# Minibinder variants against a DUF1257 domain-containing protein

The target is a DUF1257 domain-containing protein from Spirochaetaceae.

Target sequence: MSHFTQVKTKIRNIEVLKQALKNLGIAYTEAAEGTTLSIKGWEQETAQARISIETGCSYPIGVTLNDKGEAEFVADWWAIETWTERKQTDILAEFTRQYAYETVMDKVRSSGYDVVTEESDSEERVRVVVRKWT

Starting binder: LPNIKDEIVRIAREEGVKMVTLTFELFGDDLTFILTDEDGTSASATTNLMSESIDSIEELIYNAASRMLERFLAEFRRRNQ

This is the structural model for those sequences.
């Protein structure tokens, strides 16, 4: 029985998504140009994706692009939730938070601002101070 | 959306602000921007990254930063009147 679903996101920058995955320590495989990867689901079901994200179980998360250029995650979410004991929404929130961090930091770095401090008082809070002298 | 730097620098130069500190903070699903000058003028704005808005993440970020800047300018001008 297939439990594949596609989850729409508002992520438009695949390069930033890849940087976010890297900085989370999450391994991924990218398909060669013009090809796709098979994403394993329950009972040998498969889907096709441009990126395969490792989940810590046997069922990866695939990334596709919709007609607006936005990332969609295709996966057997039942299998992932079952074997990782993590909810889909928590996994997606983790990716989205890191994506937003990388998006802001990309702008900070390209602007020539100096990062003064970066603090994390837990996994729940990250604070970055950027300073500009006029 | 990439021009938050240019807006901050332009505003600081035009208004006579000597130094600004930009802070952003991620807490849960919220991203907060905070702008403070050396005299204590401060403003902030927050967006929820997991909201049901149709905006992209980049648009949510830009709109929050823009709201922060508008609030900062209003407070700066109020304090210097």
């Amino acid at each position: 029985m297939s439990h594949f679903t596609q989850v729409k996101t508002k992520i438009r920058n695949i390069e930033v998504l890849k940087q976010a995955l890297k900085n989370l320590g999450i391994a991924y495989t990218e398909a060669a140009e013009g090809t796709t990867l098979s994403i394993k689901g329950w009972e040998q079901e498969t889907a096709q994706a441009r990126i395969s994200i490792e989940t810590g179980c046997s069922y990866p998360i695939g990334v596709t692009l919709n007609d607006k250029g936005e990332a969609e995650f295709v996966a057997d979410w039942w299998a992932i939730e079952t074997w990782t004991e993590r909810k889909q929404t928590d996994i997606l929130a983790e990716f989205t938070r890191q994506y937003a961090y990388e998006t802001v930091m990309d702008k900070v770095r390209s602007s020539g601002y100096d990062v003064v401090t970066e603090e994390s008082d837990s996994e729940e809070r990250v604070r970055v101070v950027v300073r500009k002298w006029t | 959306l990439p021009n938050i730097k240019d807006e901050i620098v332009r505003i600081a130069r035009e208004e006579g602000v000597k130094m600004v500190t930009l802070t952003f903070e991620l807490f849960g699903d919220d991203l907060t921007f905070i702008l403070t000058d050396e005299d204590g003028t401060s403003a902030s704005a927050t967006t929820n990254l997991m909201s049901e808005s149709i905006d992209s993440i980049e648009e949510l970020i830009y709109n929050a930063a823009s709201r922060m800047l508008e609030r900062f300018l209003a407070e700066f001008r109020r304090r210097n009147q």

All structures and binding outcomes here are computed predictions, not experimental measurements.

1. L49E/S56Y changes two binder loop residues: L49 rests against target A100, and S56 against target R12. Predicted binding is much weaker, so the starting design remains the baseline. E49 finds no steady partner, Y56 only grazes target K10, and binder M50 shifts from target A93 and T96 to A100. Putting a charge on a hydrophobic patch is a likely cost, though the two mutations are not tested apart.

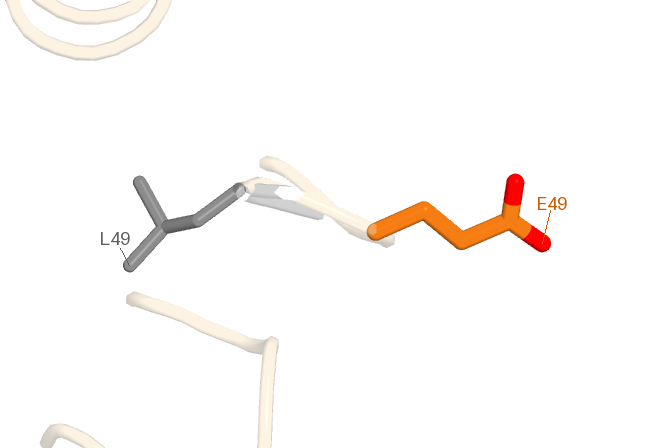
L49E with the old binder laid onto the new pose, the old side chain gray and the new one orange; target residues, blue in close-ups, are too distant to be drawn here. Only one of the repeated predictions is pictured each time, with dashes for its possible hydrogen bonds; the text follows the consensus of the predictions, so the two can differ.

2. A12L/I54D replaces a first-helix alanine that brushes target T134 and a loop isoleucine with no steady target contact. The pair comes out ahead in the prediction and becomes the baseline. L12 still only brushes T134 and D54 grazes target K10, but binder R13 now hydrogen bonds to the T134 backbone and binder L60 meets K10. The benefit may come indirectly through these neighbors, and neither mutation can be credited alone.

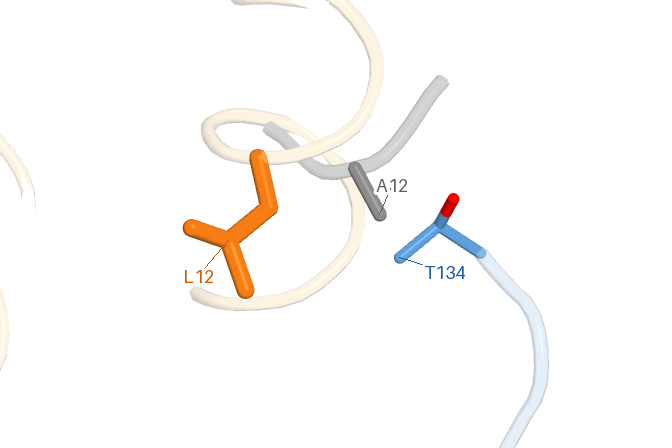
A12L beside target T134.

3. T21L/T23D/E25I alters the binder strand that pairs with a target strand. T21 lightly touches target V129, V130 and R131, T23 lies against target R127 and V129, and E25 forms a salt bridge with target R125. The set is computed to be strongly unfavorable and is dropped. L21 reaches R131, D23 pairs with R127 and I25 leans on R127. The new salt bridge apparently cannot repay the lost R125 and V129 contacts, and aspartate is also a poorer strand former than threonine.

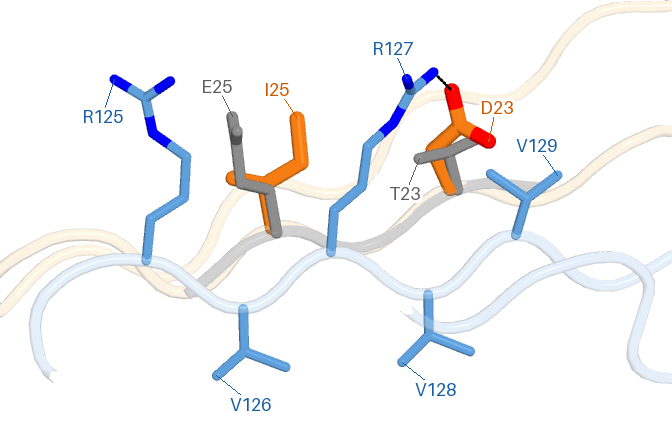
T23D and E25I along target residues R125 to V129.

4. M19R changes a binder strand residue lying against target R131 and W133. Predicted binding is weaker, and methionine stays. R19 keeps the contact with W133 but not with R131. Repulsion is a plausible reason, since a neutral methionine can lie along an arginine side chain without bringing like charges together.

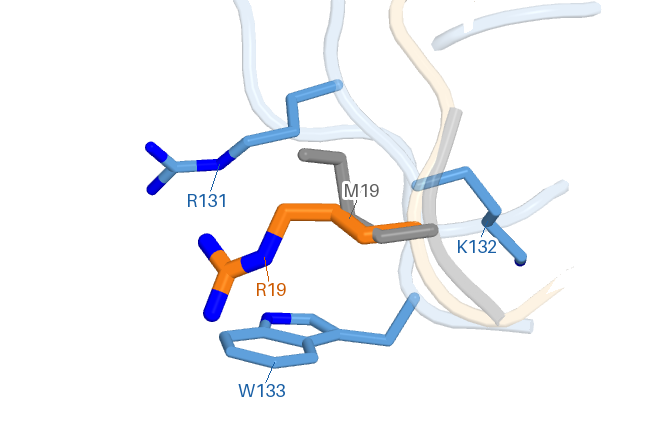
M19R with target R131, K132 and W133.

5. I61F enlarges a residue on the binder's second helix that sits against target A100, T103 and V104. It comes out far behind in the prediction and is not kept. F61 retains only V104, and binder F24 loses target Y101, M105 and V128. The rigid ring probably fits this space poorly and disturbs the hydrophobic packing next door.

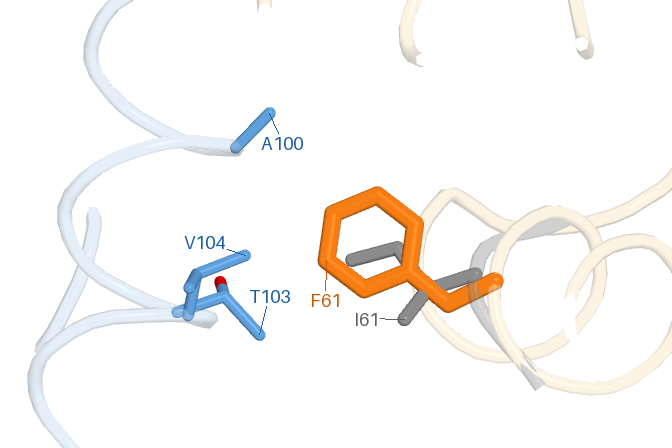
I61F with target A100, T103 and V104.

6. In K18N/I57G, the original K18 hydrogen bonds to target T134 through its backbone, while I57 makes a backbone hydrogen bond with target K10 and nestles among target K10, T96, Y99 and A100. Predicted binding is much weaker, leaving the baseline in place. The binder cannot be placed reliably, so there are no new contacts to read. I57G is the likelier cause, because glycine removes a well-packed side chain and tends to destabilize helices, but K18N may contribute.

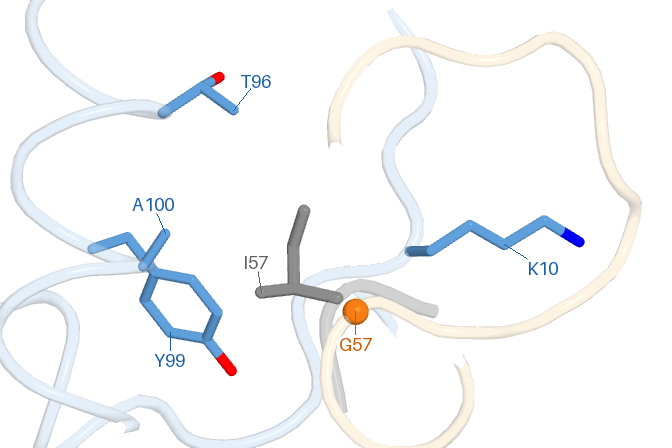
I57G with target K10, T96, Y99 and A100.

7. K5V replaces a first-helix lysine that contacts target S111 and Y113 and hydrogen bonds to Y113 through its backbone. This single mutation is computed to be favorable and joins the baseline. V5 sits against target K107, V108, S111 and Y113, while binder N3 gains a hydrogen bond to the K107 backbone and binder D6 to S111. A nonpolar side chain probably suits the surface around V108 and Y113 better, and it removes a positive charge near K107.

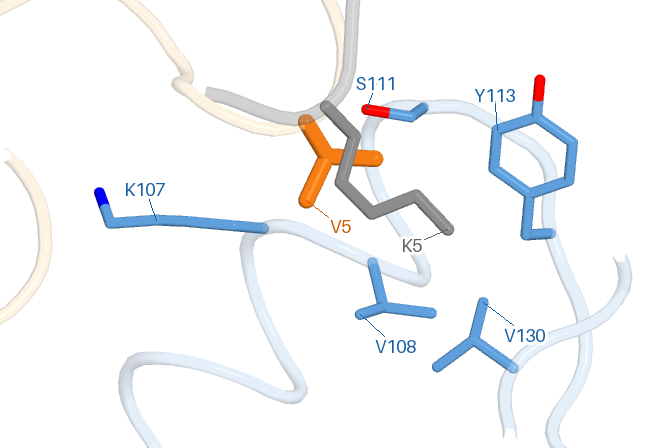
K5V with target K107, V108, S111, Y113 and V130.

8. R13Y/S51K/D55F changes binder R13, which has no steady contact in this baseline, S51, whose backbone hydrogen bonds to target K10, and D55, which grazes K10. Predicted binding is about the same, and the baseline stands. Y13 skims target T134, K51 keeps the backbone bond and F55 remains marginal. Binder L49 gains a backbone bond to K10 as S53 loses its own. This loop seems to hold K10 mostly through its main chain.

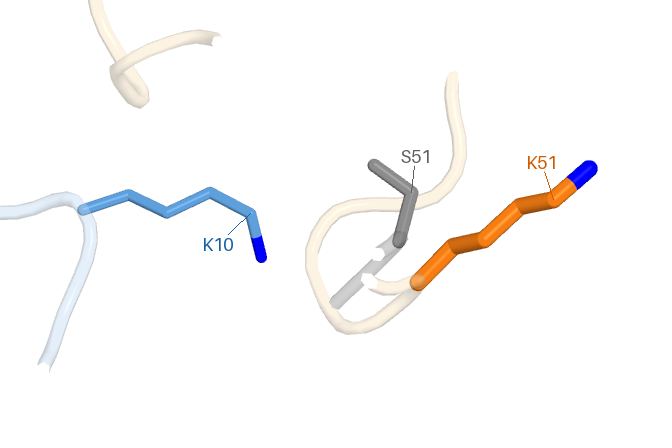
S51K beside target K10.

9. M19Q/I57W alters binder M19, now only lightly touching target K132, W133 and T134, and I57, seated among target K10, T96, Y99 and A100. The variant falls far behind in the prediction and is discarded. Q19 contacts W133. W57 keeps the same neighbors but loses the backbone bond to K10, while binder L49 leaves A100 and M50 leaves target A93 and T96. Tryptophan probably pries the loop away, although M19Q may share the blame.

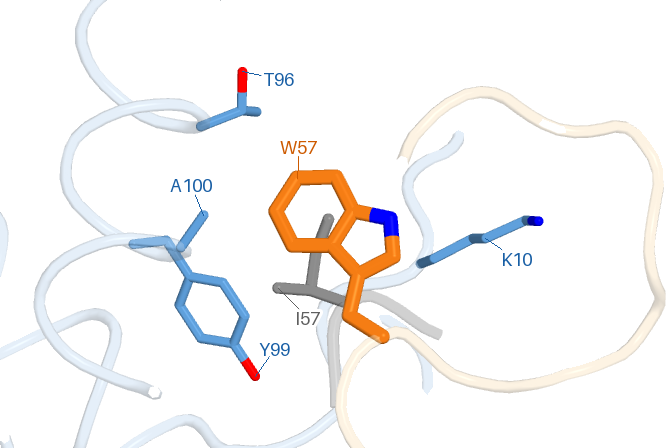
I57W with target K10, T96, Y99 and A100.

10. R13K/T21Y/F24M changes the binder's unengaged R13 and two strand residues: T21 skims target V129 and V130, and F24 lies among target Y101, V104, M105 and V128. The combination is computed to be roughly neutral and is not carried forward. K13 meets target T134, Y21 spreads over target V116, V129 and R131, and M24 keeps the phenylalanine's contacts except M105. Methionine looks like a workable hydrophobic substitute, though gains elsewhere could mask a cost.

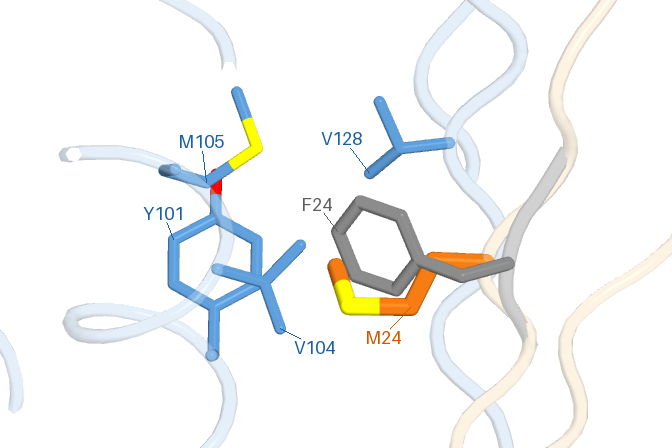
F24M with target Y101, V104, M105 and V128.

11. N3Y/R13W/S53Y introduces three aromatics. Binder N3 hydrogen bonds to target S111 and the K107 backbone, R13 has no steady partner, and the S53 backbone bonds to target K10. Predicted binding is weaker, so none is kept. Y3 loses steady contact, W13 rests on target T134, and Y53 keeps its backbone bond, though binder L60 leaves K10. Losing the asparagine's hydrogen bonds is a reasonable explanation, but this step does not isolate it.

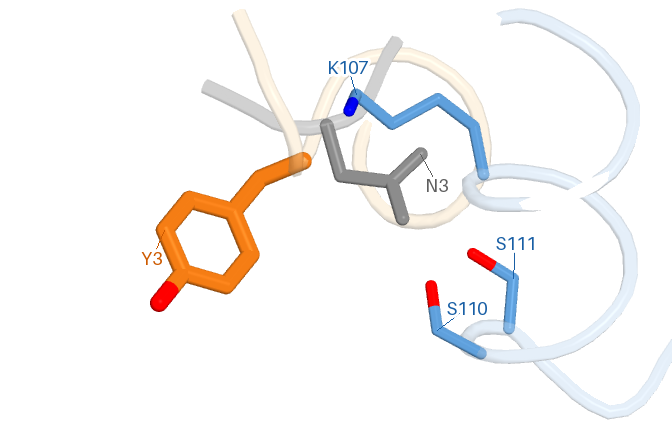
N3Y with target K107, S110 and S111.

12. R13K/V20I makes conservative changes at binder R13, still without a steady partner, and strand residue V20, which grazes target K132. The result is level with the baseline in the prediction, and nothing is adopted. K13 contacts target T134, I20 makes a backbone hydrogen bond with K132, and binder T21 bonds to target R131, while binder V5 loses target V108. These small shifts may cancel or simply matter little.

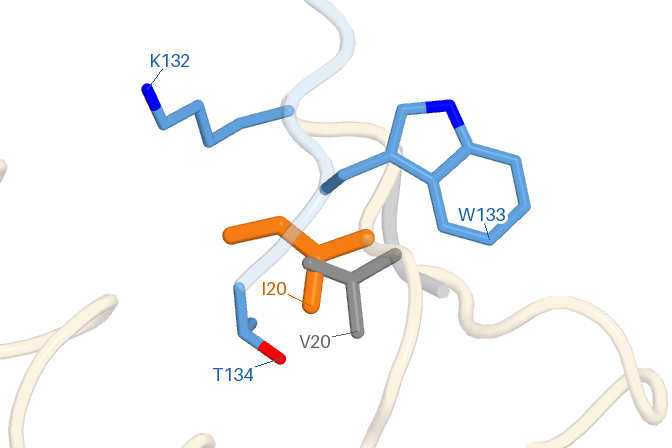
V20I with target K132, W133 and T134.

13. R13Y/S51A again replaces the binder's unengaged R13, along with S51, the loop residue whose backbone bonds to target K10. Predicted binding is essentially unchanged, as is the baseline. Y13 finds no steady contact and A51 keeps the bond, as expected for an interaction that does not use the serine hydroxyl.

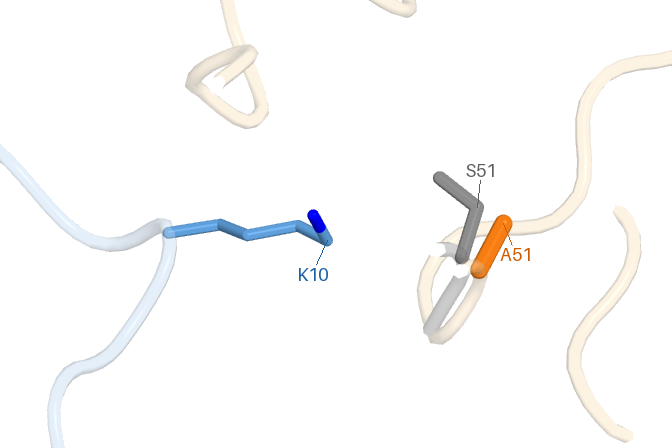
S51A, from the R13Y/S51A variant, beside target K10.

14. F24E puts an acid in place of the binder ring that lies among target Y101, V104, M105 and V128. The mutation is computed to be unfavorable and is dropped. E24 keeps the backbone pairing with V128, but its side chain contacts only V104, and binder N3 and D6 lose their hydrogen bonds to target S111. Together with step 10, this suggests that the pocket needs a sizable nonpolar group, though not necessarily an aromatic one.

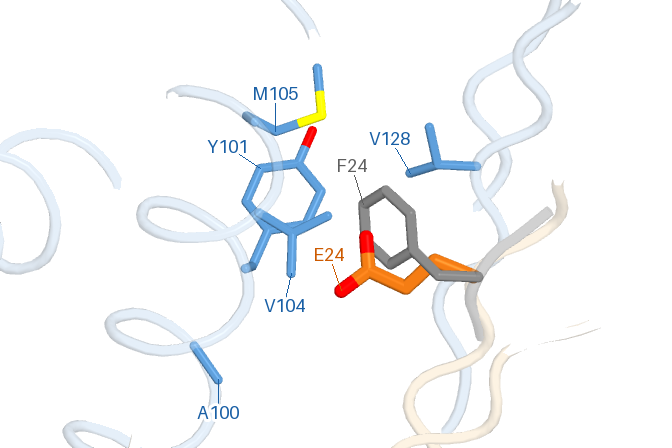
F24E with target A100, Y101, V104, M105 and V128.

15. V20W/D29Q/E52Y changes binder V20, lightly touching target K132, D29, salt-bridged to target R97, and E52, grazing target K10. It comes out about even in the prediction, so the baseline holds. W20 contacts target Y113, R131 and K132 and pairs with the K132 backbone. Q29 trades the salt bridge for a hydrogen bond to the backbone of target A93, and Y52 stays peripheral. The extra packing may just offset the lost charge pair.

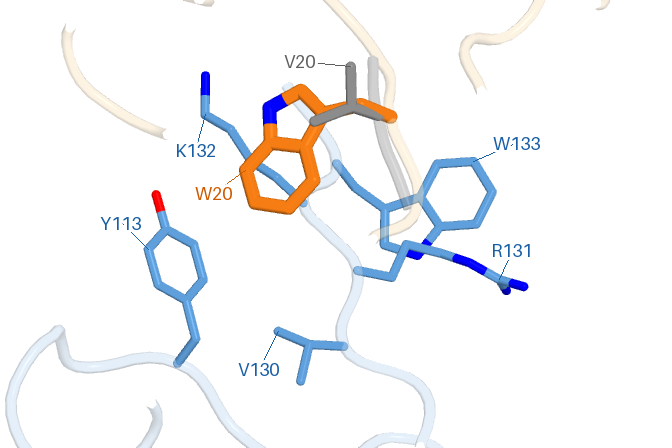
V20W with target Y113 and V130 to W133.

16. L22F/I57L/E58Q alters binder L22, backbone-paired with target V130, I57, seated among target K10, T96, Y99 and A100, and E58, which lies against Y99 and hydrogen bonds to it. Predicted binding is weaker, and the set is left out. F22 keeps its pairing, but L57 loses A100, and Q58 leaves Y99 and only skims target K107. A looser fit of the binder's second helix is the likely cost, though it cannot be assigned to one mutation.

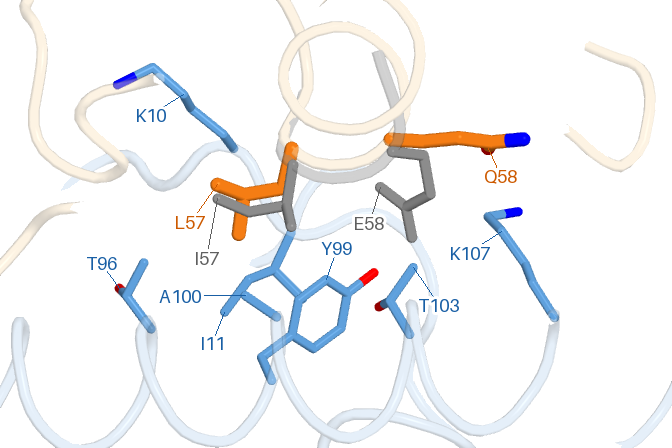
I57L and E58Q with target residues including K10, T96, Y99, A100 and K107.

17. S51A alone removes the hydroxyl from the binder loop serine whose backbone bonds to target K10. It is computed to be about neutral, and serine stays. A51 makes the same bond, which supports the reading from steps 8 and 13 that the main chain does the work here.

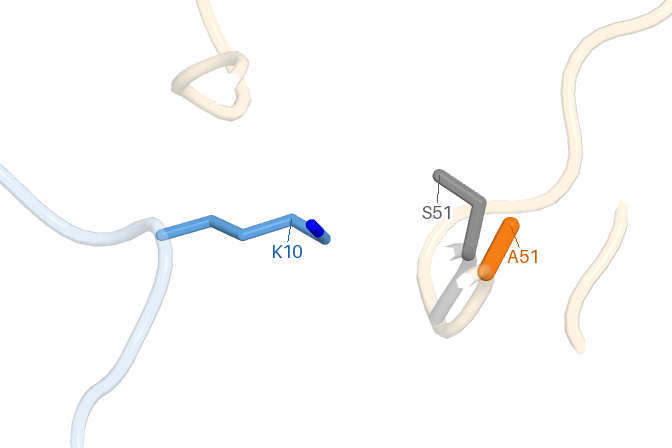
S51A as a single mutation, beside target K10.

18. V5F/L26V/I61E changes three hydrophobic binder residues. V5 contacts target K107, V108, S111 and Y113, L26 rests on target Y101 and pairs with the V126 backbone, and I61 touches target T103 and V104. The variant comes out ahead in the prediction and becomes the baseline. F5 reaches target V104 in place of S111 and gains a backbone bond to Y113. V26 keeps its pairing but now leans on target R97, and E61 hydrogen bonds to T103 while still touching V104. The ring may fill the nonpolar patch more fully, and a flexible glutamate may fit where the phenylalanine of step 5 does not, but the individual contributions are unknown.

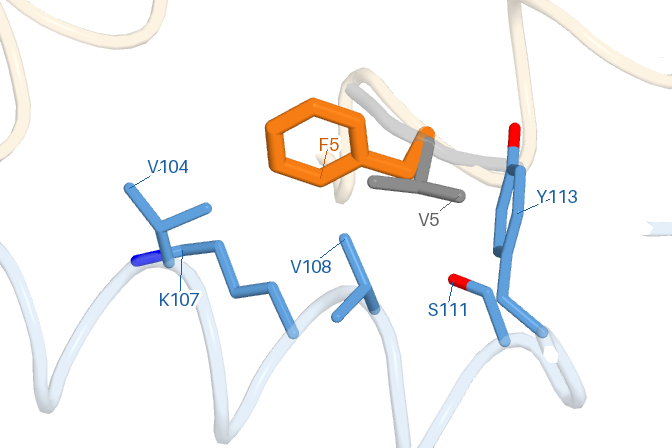
V5F with target V104, K107, V108, S111 and Y113.

The best design overall is the one from step 18, which carries K5F/A12L/L26V/I54D/I61E relative to the start. Its predicted binding is much stronger than that of the starting binder, and its interface is modelled with confidence.

Final binder: LPNIFDEIVRILREEGVKMVTLTFEVFGDDLTFILTDEDGTSASATTNLMSESDDSIEELEYNAASRMLERFLAEFRRRNQ

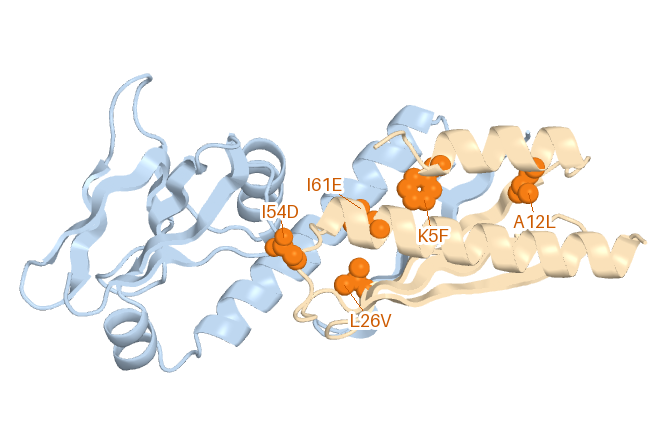
The whole final complex, with the target pale blue, the binder pale orange and the side chains that differ from the start as orange spheres.

The predictions favor a binder strand whose backbone, at positions 20, 22, 24 and 26, pairs with target K132, V130, V128 and V126. Binder position 24 wants a large nonpolar side chain for the pocket around target Y101, V104 and V128. Facing target R125, R127 and R131, the favored pattern is an acid at binder 25, threonine at 23 and neutral methionine at 19.

Along the target's helical surface, the predictions favor a hydrophobic residue at binder 5, with polar N3 and D6 supplying hydrogen bonds. Variants with several mutations also argue for keeping binder L49, I57 and E58, while position 61 accepts isoleucine or, in the final combination, glutamate. The binder loop at 51 to 55 holds target K10 mainly through its backbone, and in the final model its D54 forms salt bridges with target K8 and R12. Binder positions 13, 20 and 51 tolerate substitution with no clear predicted gain.

The clearest changes to avoid in the binder, as computed, are arginine at 19, glutamate at 24 and phenylalanine at 61. Replacing I57 or N3, putting an acid at 49, or removing the acid at 25 or 58 also looks unfavorable, although each appears only alongside other mutations.